# Interface substitutions in a minibinder against lumazine synthase

The target was bacterial 6,7-dimethyl-8-ribityllumazine synthase (lumazine synthase), an enzyme of riboflavin biosynthesis. The site combined a helical surface, where hydrophobic side chains lay among polar and charged ones, with neighbouring loops.

Target sequence: MSKSLKIAIVASRFNDLLVEKLIQSSIDTLKENNCSEESIDIFRVSGAFELPLIAKKVGESRKYDGIIALGAVIRGATPHFDYICAETTAGISRVSIDLGIPIGFGVLTCDTMNQAIERSGDGSGNKGVEATLATLEMIKTIESL

Starting binder, 79 residues: NEREMEKVVKKLQKLLKTQSEEAYLDLAKAIAKFTGMPEAEAKDIVDGALYLYNVKGLTEEEVVEFAVSTVKDHLRGPH

The two are predicted to dock like this:
Amino acid sequence: MSKSLKIAIVASRFNDLLVEKLIQSSIDTLKENNCSEESIDIFRVSGAFELPLIAKKVGESRKYDGIIALGAVIRGATPHFDYICAETTAGISRVSIDLGIPIGFGVLTCDTMNQAIERSGDGSGNKGVEATLATLEMIKTIESL
Amino acid sequence: NEREMEKVVKKLQKLLKTQSEEAYLDLAKAIAKFTGMPEAEAKDIVDGALYLYNVKGLTEEEVVEFAVSTVKDHLRGPH
């Protein structure tokens, strides 16, 4: 039996019904890849802008082999969308590099609600599934160094 | 407030039943007025509700829950 991984999910609440689907898909994917449910901790924050800070605090605890960042940002009428997406992406990337911990990026950045629904639905296009698998692969790659 | 949310729910239920353009626009305007968002953003939410109902086959109750949750998010602040 492979070593049990400890995984944190950090997830924003905005567009929560979509984000909850991403969370469940991530949990299901982790369980399919030999990560038990009791080895998964979930931290909720208000919006995607808060994801980098909570990821930093979670990673600084040194309790986790990897972090999965989940959220949903849908384009509105102003450039707010572009600023939030850029800050979230850059902030999560910086935390991952600075702490040396894999962080999967499962934040939906979509132009429409329908696109976001598809990317949080059943099947291979679910962003939570993609982010989780990428995190697991990175963990394995780092272990092989 | 609860009164305005009840109006949104009733308009959504009417849209799901009739599927008319008039009900669509009426709901989008109500959401926009209630939240202060641009009507285009409200239409995107309504499009999502219709997609969930017509394409993904969710129940009326599930679609109402989606719409209520989404509208509440926009009342709390920026996303």

All structures and binding outcomes described here were computed, and none was measured.

In the starting model, binder helix 3 lay against target T112, M113, N114, I117 and E118 and reached the loop at G76 and A77. Binder helix 4 and the C-terminus met target F14, N15, L17, H80 and M113. Each mutant was made from the best design so far and compared with it.

## Helix 4, the C-terminus and the end of helix 3

The substitution S69H, in binder helix 4, weakened predicted binding. The small serine had rested against target L17, whereas histidine made no lasting contact with the target. A bulky, polar ring was probably a poor fit beside this leucine, and S69 was retained.

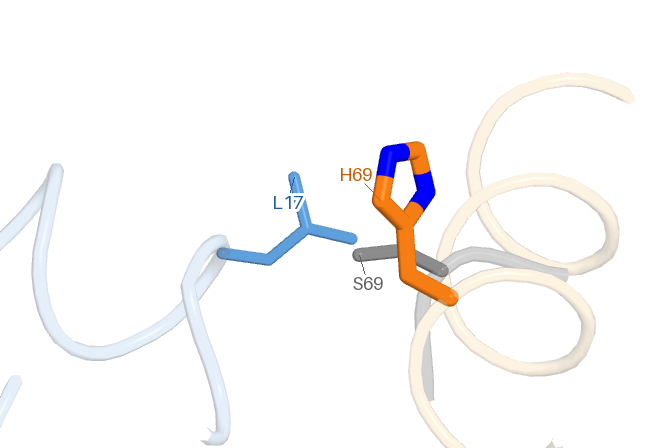
S69H beside target L17, with the old side chain in gray, the new one in orange and the target in blue. Only one of the repeated predictions is pictured each time, with dashes for its possible hydrogen bonds; only those that persist from model to model count as bonds in the text.

With H79Q, at the binder's C-terminus, predicted affinity increased. Histidine had lain against target F14 and hydrogen-bonded through its backbone to target H80. Glutamine preserved those contacts, added packing against target V73, and formed hydrogen bonds to target N15 and the backbone of I74. Its flexible amide, which can both donate and accept hydrogen bonds, seemed to reach polar groups that the ring had missed. H79Q was carried forward.

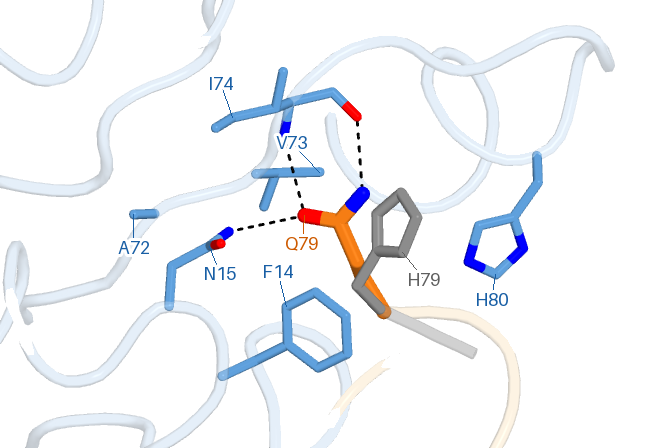
H79Q among target F14, N15, A72, V73, I74 and H80.

The K56S mutant, altered at the end of helix 3, was predicted to bind more weakly. Lysine had lain along target I117 and formed a salt bridge with target E118, while the short, neutral serine only grazed I117. Binder Q79 also lost its contacts with target V73 and I74. The loss of charge and reach probably contributed, and lysine was kept.

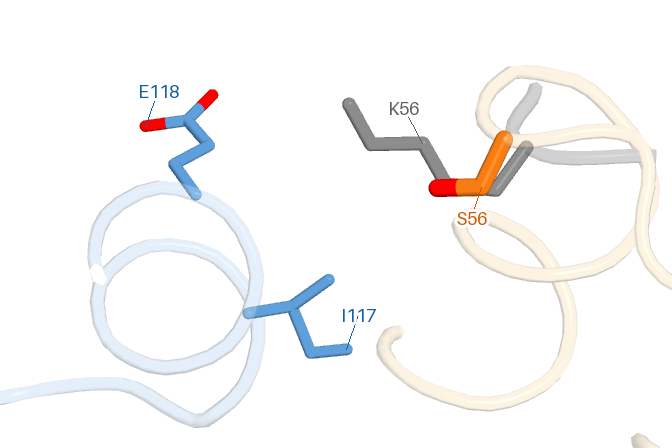
K56S with target I117 and E118.

The modelled interaction got stronger with P78H, at the end of helix 4. Proline had been in contact with target H80, whereas histidine made only glancing contact with target F14, S46 and G47. Packing was also lost between binder K56 and target I117, and between binder F66 and target L17. These contacts did not explain the gain, although removing proline may have let the terminal backbone settle differently. P78H joined H79Q in the best design so far.

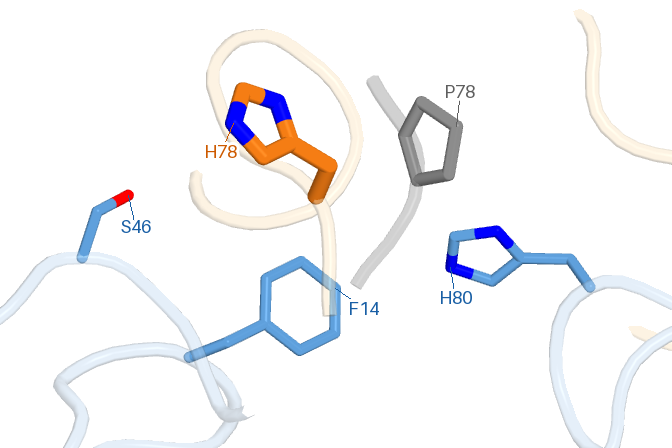
P78H near target F14, S46 and H80.

## The hydrophobic surface at target M113 and I117

Predicted affinity decreased with F66Y in helix 4, and the substitution was dropped. Both rings sat against target M113, so the contacts offered no clear cause. One possibility was that the added hydroxyl was costly to bury in nonpolar surroundings without a hydrogen-bond partner.

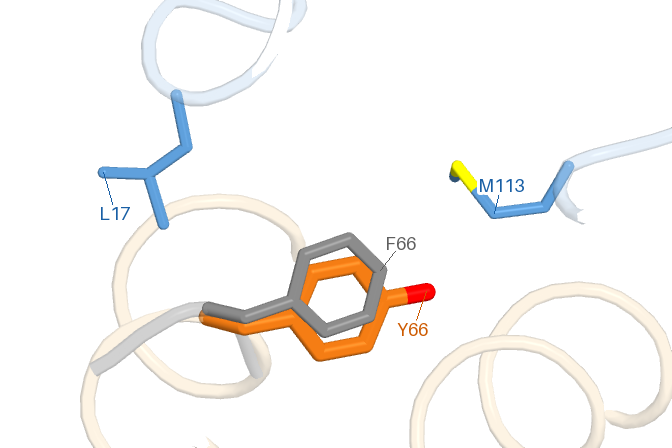
F66Y with target L17 and M113.

At the same position, F66L made predicted binding far weaker. Phenylalanine had covered target M113, but the leucine mutant could not be placed reliably on the target. Together with the tyrosine result, this suggested that hydrophobicity alone was insufficient and that the position preferred a broad, wholly nonpolar ring. F66 stayed.

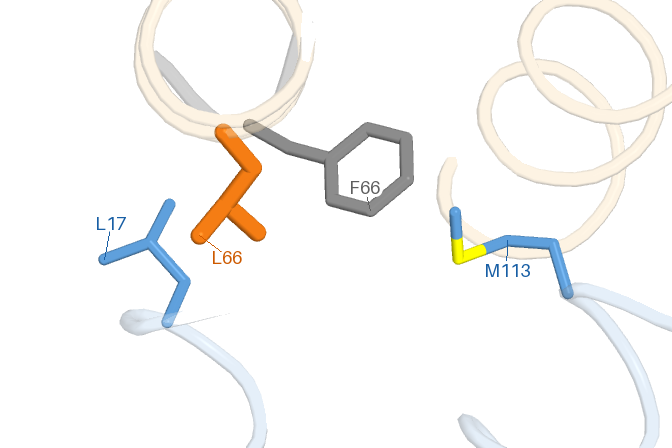
F66L laid onto the earlier design's pose, with target L17 and M113.

The substitution L52Q, in helix 3, weakened the modelled interaction and was not kept. Glutamine still touched target I117, as leucine had, but its polar amide was presumably a poorer partner for the hydrocarbon side chain of isoleucine.

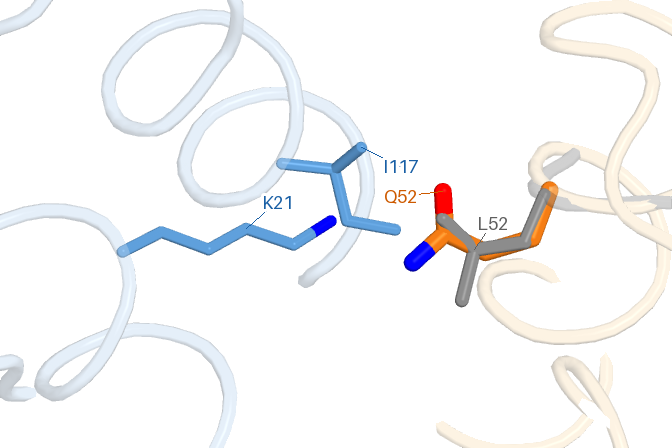
L52Q near target K21 and I117.

## The C-terminal region and the target F14 loop

The Q79I mutant was predicted to bind far more weakly. In the best design so far, Q79 lay against target F14 and V73 and hydrogen-bonded to N15 and the I74 backbone, while its own backbone bonded to that of target A48. Isoleucine exchanged all of this for contact with target I84, although binder H78 gained packing on target F14. The new nonpolar contacts apparently could not replace the hydrogen bonds, so glutamine was retained.

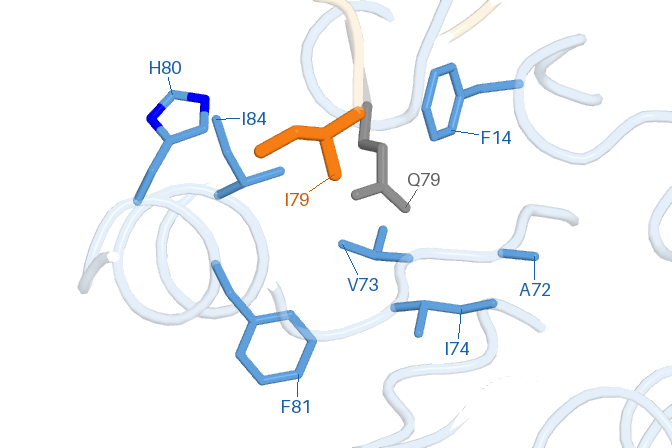
Q79I among target F14, A72, V73, I74, H80, F81 and I84.

Combining D73W in helix 4 with Q79Y caused a large decrease in predicted affinity. Binder D73 had touched target F14 and hydrogen-bonded to the backbone of target N15, residues that Q79 also engaged. The mutant gave no dependable binding geometry and was discarded. Large aromatic groups may have crowded the loop and displaced polar contacts, but the effect could not be assigned to either substitution.

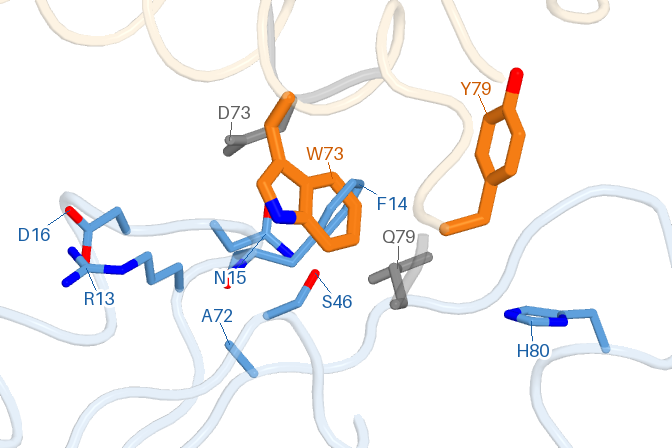
D73W and Q79Y laid onto the earlier design's pose, with target residues including F14, N15, D16 and H80.

For H74M in helix 4 together with Q79F, predicted binding was far weaker. Methionine maintained the contact that histidine had made with target F14, and binder F66 regained target L17, but F79 had no persistent partner. Loss of the glutamine contacts was a plausible cause, in line with Q79I, although H74M was not tested alone. Neither substitution was kept.

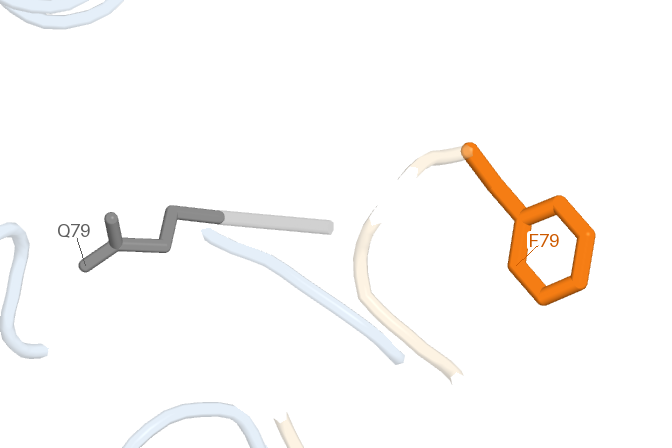
Q79F, with the old binder laid onto the new pose and no target residue close enough to draw.

## Helix 3 and its flanking loops

The mutant carrying A49L in helix 3 and L58E in the following loop was predicted to bind more tightly. Neither original residue had made a consistent target contact, and L49 made none either. E58, however, formed a salt bridge with target K21, and binder F66 gained packing against target L17 and L18. The new charge pair offered a likely explanation, but an indirect contribution from L49 could not be excluded. Both substitutions were carried forward.

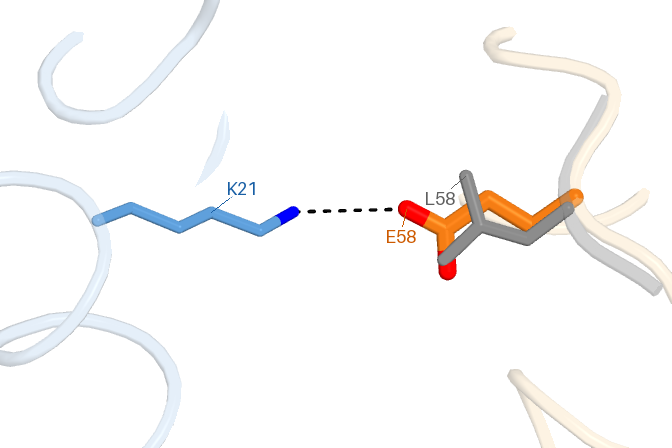
L58E with target K21.

Shortening a helix 3 side chain through L52V decreased predicted affinity. Valine, like leucine, contacted target I117. Binder F66 gained contact with I117 too, and binder D73 gained a hydrogen bond to the target D16 backbone, so the contacts alone did not account for the decline. Read alongside L52Q, the result suggested that both the shape and the nonpolar character of leucine mattered. L52 remained.

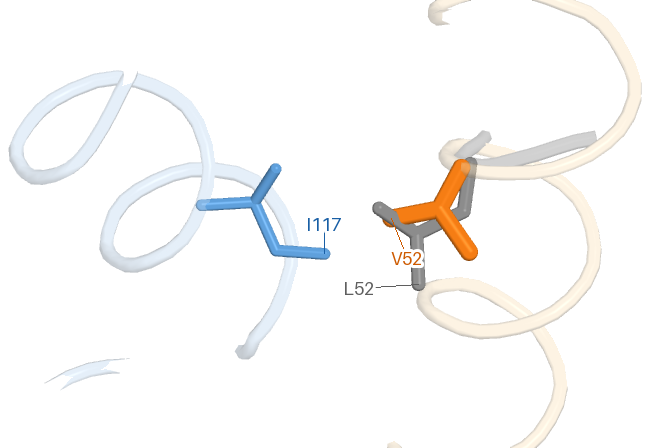
L52V beside target I117.

Together, A40E and Y51F in helix 3 left predicted binding about the same. Position 40 did not engage the target as either alanine or glutamate. F51 kept the packing of tyrosine against target N114, I117 and E118 but, lacking the hydroxyl, lost the hydrogen bond to E118. The pair was not adopted.

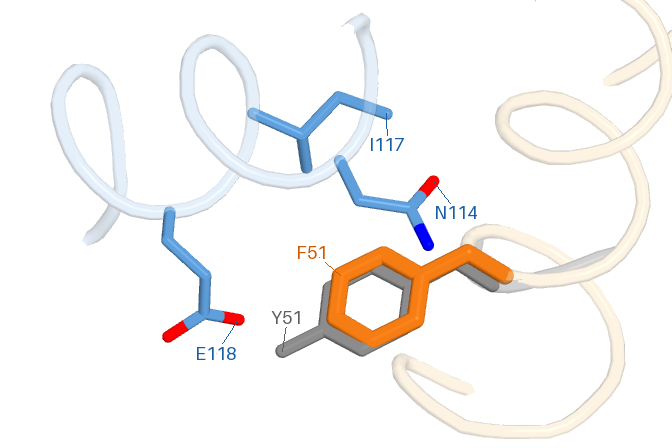
Y51F, from the A40E and Y51F mutant, with target N114, I117 and E118.

Pairing Y51F with P38A, in the loop before helix 3, made little difference to predicted affinity. Proline had rested on target A77, which alanine only brushed, and F51 again kept its packing without the hydrogen bond. Binder D73 gained a hydrogen bond to the target D16 backbone. The diminished contacts may have been minor or compensated, and the best design so far stood.

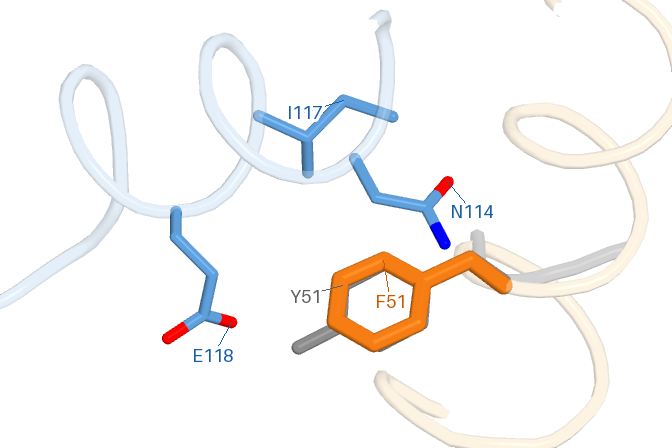
Y51F, from the P38A and Y51F mutant, with target N114, I117 and E118.

With Y51F alone, the modelled interaction was essentially unchanged. The ring still lay against target N114, I117 and E118, while binder D73 gained the bond to target D16 and binder P38 lost contact with target A77. The tyrosine hydrogen bond to E118 thus appeared dispensable, perhaps because water could satisfy the glutamate equally well. Y51 was retained.

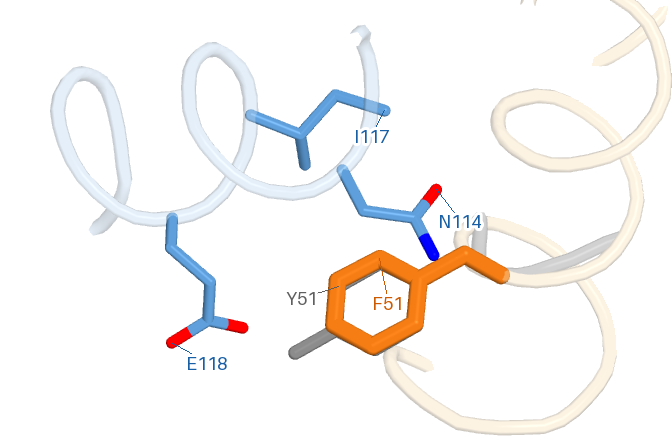
Y51F alone, with target N114, I117 and E118.

On its own, A40E had no appreciable effect on predicted binding and was not carried forward. Neither side chain held a contact with the target, so the added charge apparently had no partner there.

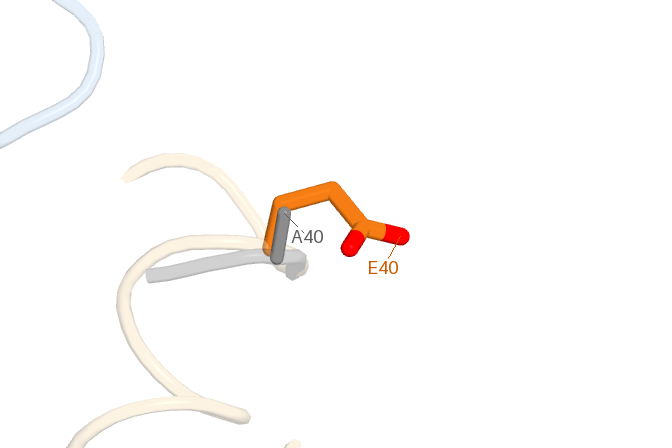
A40E, with no target residue close enough to draw.

## The overall interface

The best design overall carried A49L, L58E, P78H and H79Q, and was predicted to bind far more tightly than the starting binder.

Final sequence: NEREMEKVVKKLQKLLKTQSEEAYLDLAKAIAKFTGMPEAEAKDIVDGLLYLYNVKGETEEEVVEFAVSTVKDHLRGHQ

Its interface was modelled with confidence. Binder H78 and Q79 were not among the steady contacts of this model, so their exact placement was less certain than their effects on predicted binding.

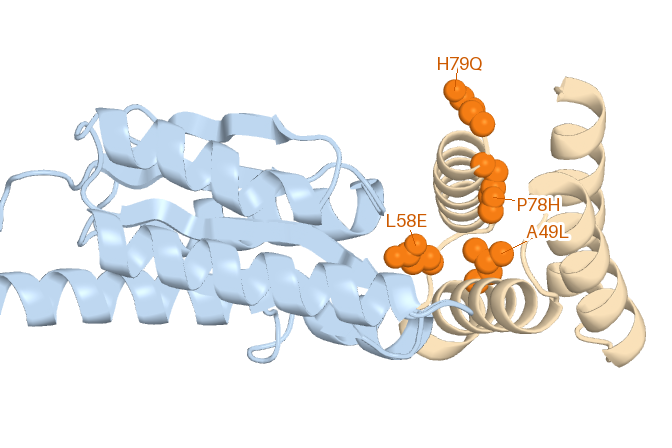
The whole final complex, with the target in pale blue, the binder in pale orange and side chains that differ from the start as orange spheres.

The predictions favored a nonpolar centre, with phenylalanine at binder position 66 against target L17, L18 and M113, and leucine at 52 against target I117. Either tyrosine or phenylalanine served at 51. Around this centre they favored complementary charges: lysine at 56 for target E118 and glutamate at 58 for target K21, the latter tested only with A49L. Serine was preferred to histidine at 69, histidine to proline at 78, and the hydrogen-bonding glutamine to every alternative tried at 79.

Binder E41, D44 and D73 hydrogen-bonded to the target backbone at A77, M113 and N15, respectively. The binder G48 backbone bonded to target N114, and binder H74 lay against target F14, but none of these positions was varied alone. Positions 38 and 40 tolerated the substitutions tried. The predictions argued against adding polarity or reducing size at 52 and 66, removing the long, positive side chain at 56, and placing hydrophobic or aromatic residues at 79.